The target was a galectin from teleost fish (Teleostei), possibly a single domain of the protein.

Target sequence: MLITINGQVKPNAKMFTVDFLRGKDIAFHFNPRFNEGGKQAIVRNHKMGDRWGKEERGIQTQFPFVPNTPFEMKILCTFNEFKVAVNNTQVLEFKHRIRELSQINRLSIYNDINLASVRAETLP

Starting minibinder sequence: MKKELDKEYYLVMFSDDDDDPQVDIFMFKKNSKEGLKEAIKEIKETGLLPALKDASDSKINIKEAKKEAKESKEKIIKILKKFLKEAEQ

All structures and binding effects described here were predicted by computation, and none was measured.

The first variant combined Y10W, D18S, I25Y and M27Y in the binder and ranked far worse than the starting design, which remained the template. S18 lost the backbone hydrogen bond that D18 had made to target K10, and Y27 lost the methionine's packing against target N105. W10 gained contact with target A120, while Y25 kept the isoleucine's contacts with target L107 and V118. The larger aromatic side chains may have fitted poorly, but no single mutation could be blamed.

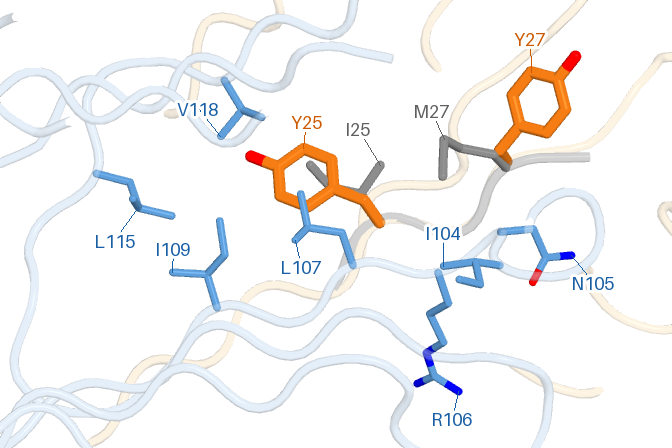
Binder mutations I25Y and M27Y near target N105, L107 and V118, with old side chains gray, new ones orange and target residues blue. Throughout, dashed lines are the polar contacts of just the one model drawn; the description keeps to bonds found in a majority of the models.

D24Q, in binder strand 2, was predicted to be neutral and was not adopted. The aspartate had formed a salt bridge with target R106 and a hydrogen bond with target S108, and the uncharged glutamine made neither. These interactions may have been dispensable, or offset by a new hydrogen bond from binder Y10 to the backbone of target A120.

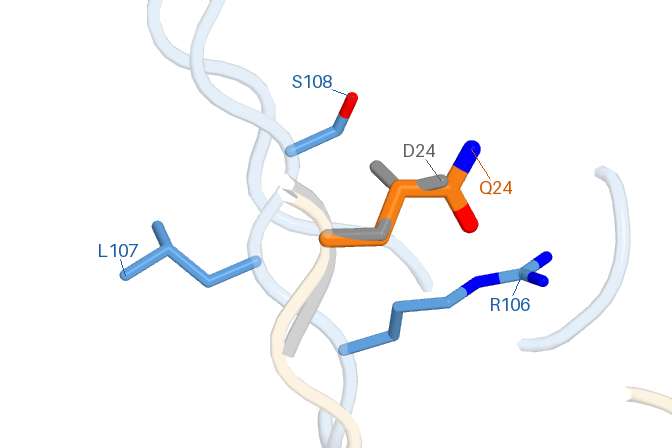
Binder mutation D24Q beside target R106, L107 and S108.

A variant carrying P21I, F26Y, N61V and I62N ranked level with the template and was set aside. I21 lost the proline's backbone hydrogen bond to target N111, and N62 gave up the isoleucine's contacts along target L115 to S117. Y26 still lay against target N105. Meanwhile, V61 gained a backbone hydrogen bond to target V118, and both it and binder I60 settled against that residue, possibly balancing the losses.

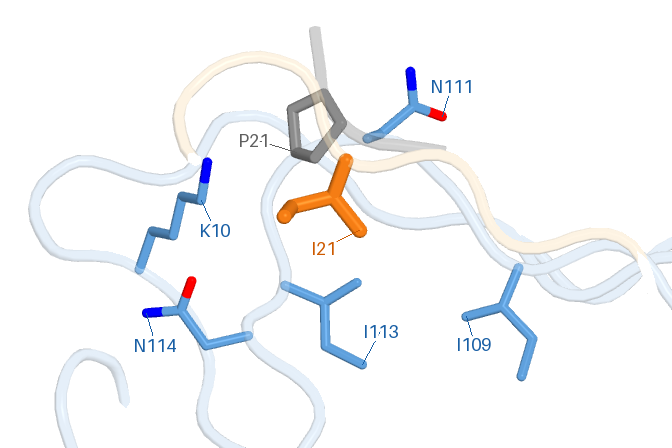
Binder mutation P21I near target K10, I109, N111, I113 and N114.

With K59L, in strand 4, the design was expected to be a stronger binder and became the new template. The lysine had rested against target S117 and R119, placing its positive charge close to that of the arginine. Leucine kept the R119 contact without the charge, so relief of electrostatic repulsion was the likely benefit.

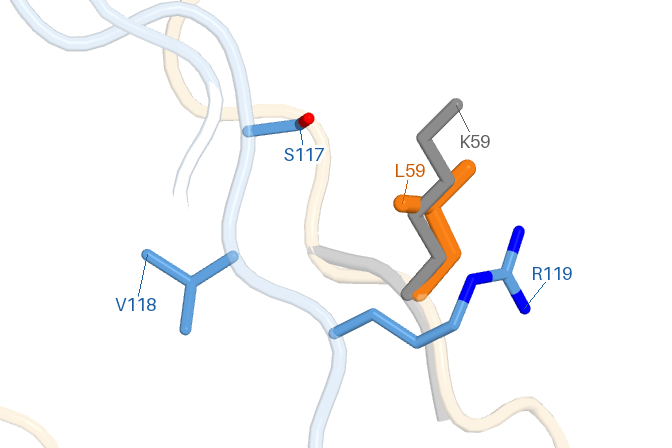
Binder mutation K59L beside target S117, V118 and R119.

F26N left the prediction essentially unchanged and was not kept. In the template, this strand 2 phenylalanine touched target N105 and R106, whereas asparagine touched only R106. The aromatic ring therefore appeared to add little.

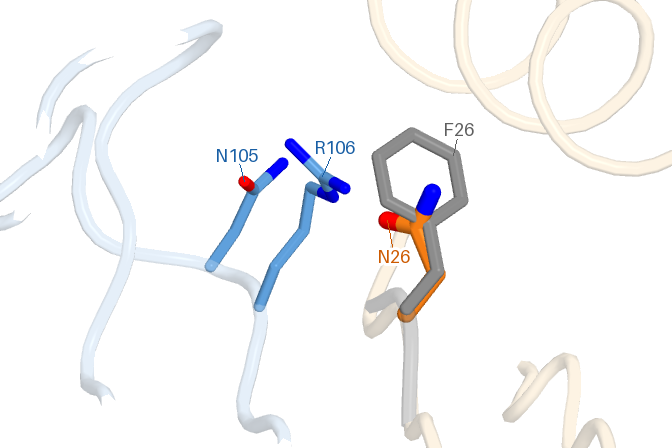
Binder mutation F26N beside target N105 and R106.

At the next position, M27R was also predicted to be neutral, and the methionine stayed. Arginine lost the packing against target N105 but preserved the backbone hydrogen bond to it, suggesting that the main chain mattered more here than the side chain.

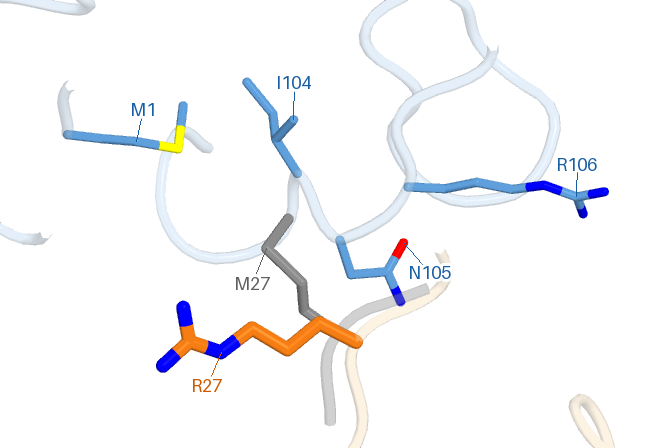
Binder mutation M27R near target M1, I104, N105 and R106.

Together, Y10L, I25V, M27L and S58F came out far behind in the prediction and were discarded. L10 no longer reached target A120, the shorter V25 lost its nonpolar contacts with target L107 and V118, and L27 kept only its backbone bond to target N105. F58 leaned against target A120 but could not supply the serine's hydrogen bond to target R119. Any of these losses could have contributed.

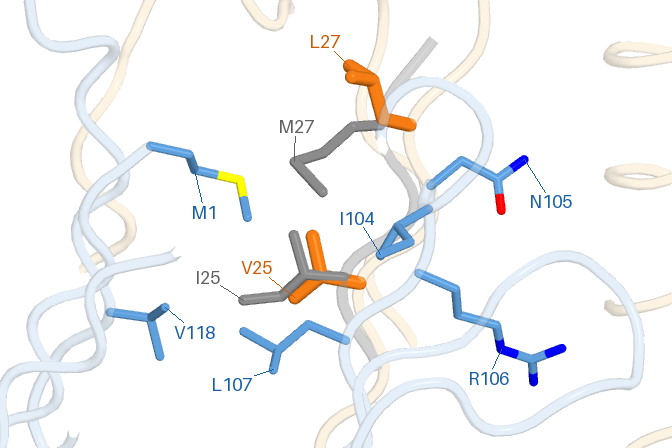
Binder mutations I25V and M27L near target N105, L107 and V118.

The combination of V23I, D24N, M27R and L59K was expected to be a weaker binder and was rejected. I23 preserved the valine's contacts with target I109 and L115, while R27 again lost packing against target N105. N24 gave up the salt bridge to target R106, and binder Q22 lost a hydrogen bond to target S108. Lysine at 59 restored the like charge beside target R119, a plausible contributor given the earlier result for K59L.

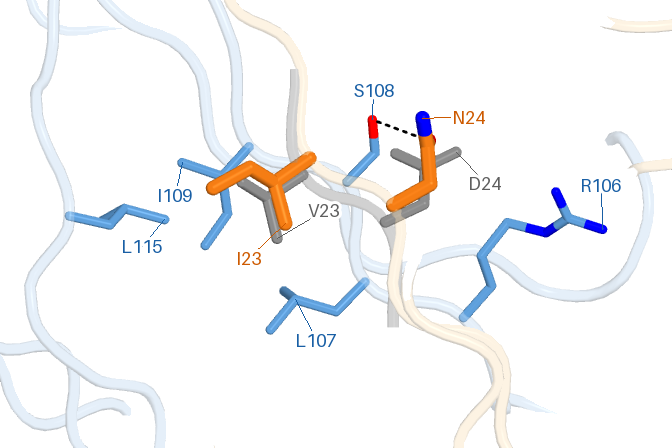
Binder mutations V23I and D24N beside target R106 to I109 and L115.

Q22R ranked about the same as the template, which was retained. Like glutamine, arginine lay against the ring of target Y110, but it lacked the hydrogen bond to target S108, which thus seemed to count for little.

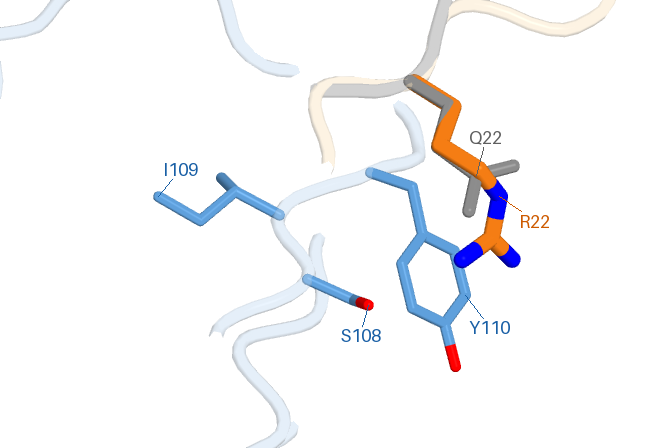
Binder mutation Q22R beside target S108, I109 and Y110.

I60T, in strand 4, was predicted to be strongly deleterious and was dropped. Threonine maintained the backbone hydrogen bond to target V118, but nearby binder S58 lost its hydrogen bonds to both target R119 and A120. The larger, nonpolar isoleucine may have held this segment in position against the target strand.

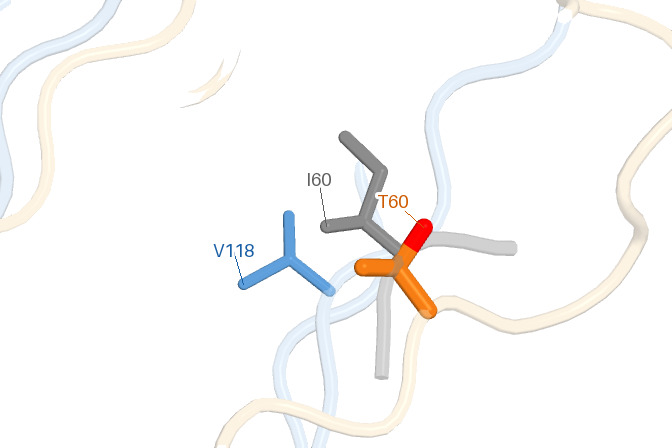
Binder mutation I60T beside target V118.

A variant with D24S, I25L, F26Y and I62A ranked far worse and was not carried forward. L25 lost contact with target V118, and A62 with target S117, while Y26 behaved like the phenylalanine. S24 bonded to neither target R106 nor S108, and binder Q22 also lost its bond to S108, although binder E38 gained a salt bridge to R106. Since losing the D24 bonds had been tolerated before, reduced nonpolar packing was a plausible, though untested, explanation.

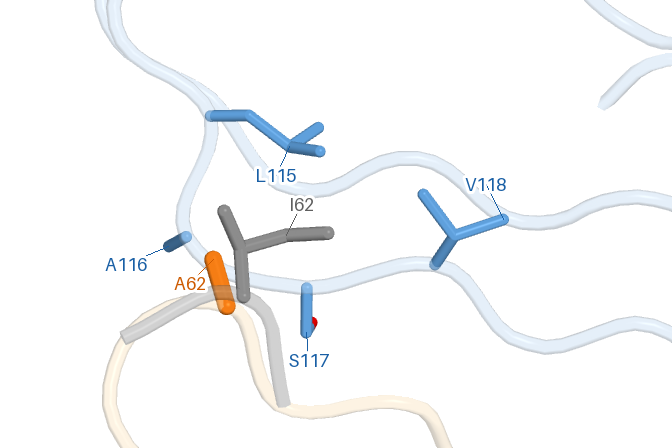
Binder mutation I62A beside target L115, A116, S117 and V118.

Y10F, Q22R, A51L and D54P together came out ahead in the prediction, and all four entered the template. F10 stayed against target A120 without the tyrosine's hydrogen bond, and R22 stayed against target Y110 without the bond to target S108. Positions 51 and 54, in binder strand 3, made no persistent target contact before or after. The contacts did not explain the gain. Q22R alone had been neutral, so the other mutations may have acted through the binder's own fold.

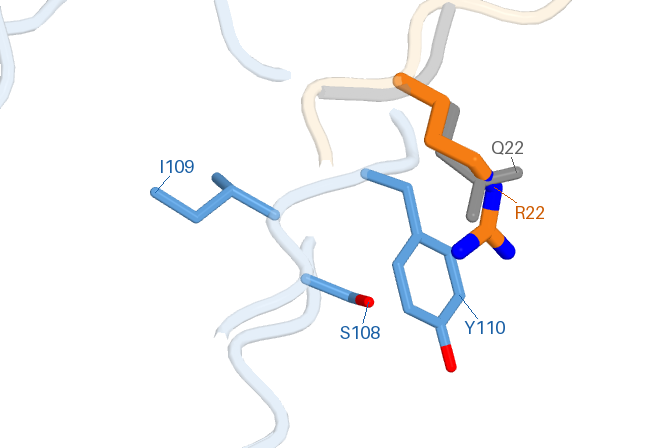
Binder mutation Q22R near target S108, I109 and Y110.

The set P21Q, V23L, L59Q and I60S was expected to be a much weaker binder and was rejected. Q21 only grazed target K10, against which the proline had rested. L23 added contact with target V118, and Q59 still touched target R119. S60 kept its backbone bond to V118, but binder S58 lost its hydrogen bond to R119 while gaining one to the backbone of target A120. This echoed I60T, although the effect of I60S was not isolated.

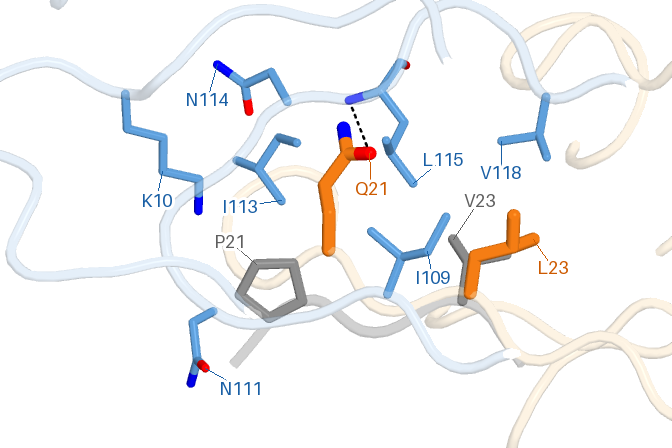
Binder mutations P21Q and V23L near target K10, I109, N111, L115 and V118.

The loop mutation D19E made no appreciable difference to the prediction and was not adopted. Neither side chain engaged the target consistently. Elsewhere, binder E38 replaced D24 in a salt bridge with target R106, suggesting that this arginine could accept different acidic partners.

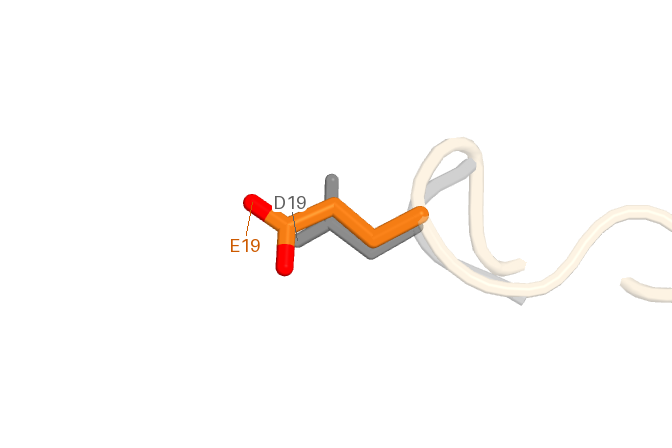
Binder mutation D19E, with no target residue close enough to be drawn.

Combining R22V, D24Q, E42W and S58W put the design far behind in the prediction, so the template stood. V22 had little contact with target Y110. Q24 and W42 each gave up a salt bridge to target R106, with binder E38 forming one instead. W58 lay against target A120 but lost both of the serine's hydrogen bonds, to target R119 and A120. D24Q alone had been neutral, which pointed to the other mutations or their combined effect.

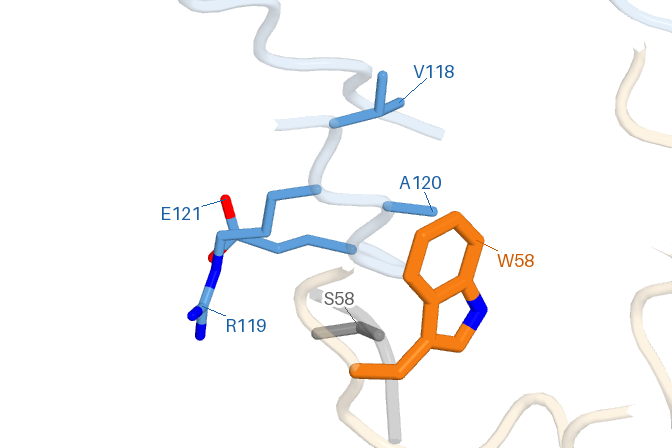
Binder mutation S58W beside target V118, R119, A120 and E121.

D24E was predicted to be neutral and was not kept. Glutamate preserved the salt bridge to target R106 and the hydrogen bond to target S108. Its added packing against S108, and a new contact between binder M27 and target M1, brought no evident benefit.

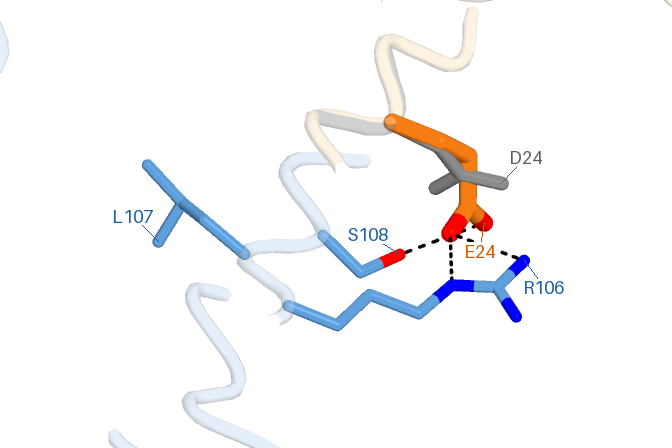
Binder mutation D24E beside target R106, L107 and S108.

The best design overall carried Y10F, Q22R, A51L, D54P and K59L. It ranked far better than the starting design, and its interface was predicted with confidence.

Final sequence: MKKELDKEYFLVMFSDDDDDPRVDIFMFKKNSKEGLKEAIKEIKETGLLPLLKPASDSLINIKEAKKEAKESKEKIIKILKKFLKEAEQ

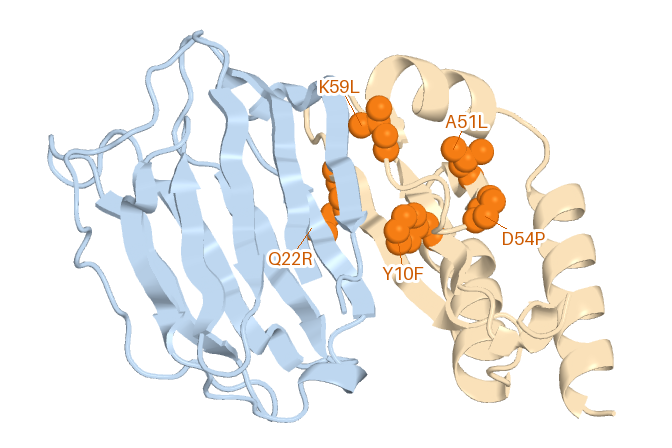
The final complex, with the target pale blue, the binder pale orange and side chains that differ from the start shown as orange spheres.

The predictions favored a binder that paired its backbone with two target strands: binder residues 23, 25 and 27 with target I109, L107 and N105, and binder residues 58, 60 and 62 with target A120, V118 and A116. The clearest side-chain preferences were for leucine over lysine at binder position 59, avoiding a positive charge beside target R119, and for isoleucine at 60, where small polar residues fared poorly.

Evidence from combined mutations, which was less certain, favored keeping binder I25 against target L107 and V118, and a hydrogen-bonding serine rather than a bulky aromatic residue at 58. Binder V23 and I62 supplied nonpolar contact around target L115, though I62 was replaceable in one variant that also carried N61V. Binder positions 22, 24, 26 and 27 tolerated the single mutations tried, and an acidic partner for target R106 was a recurring feature, although it did not have to be D24.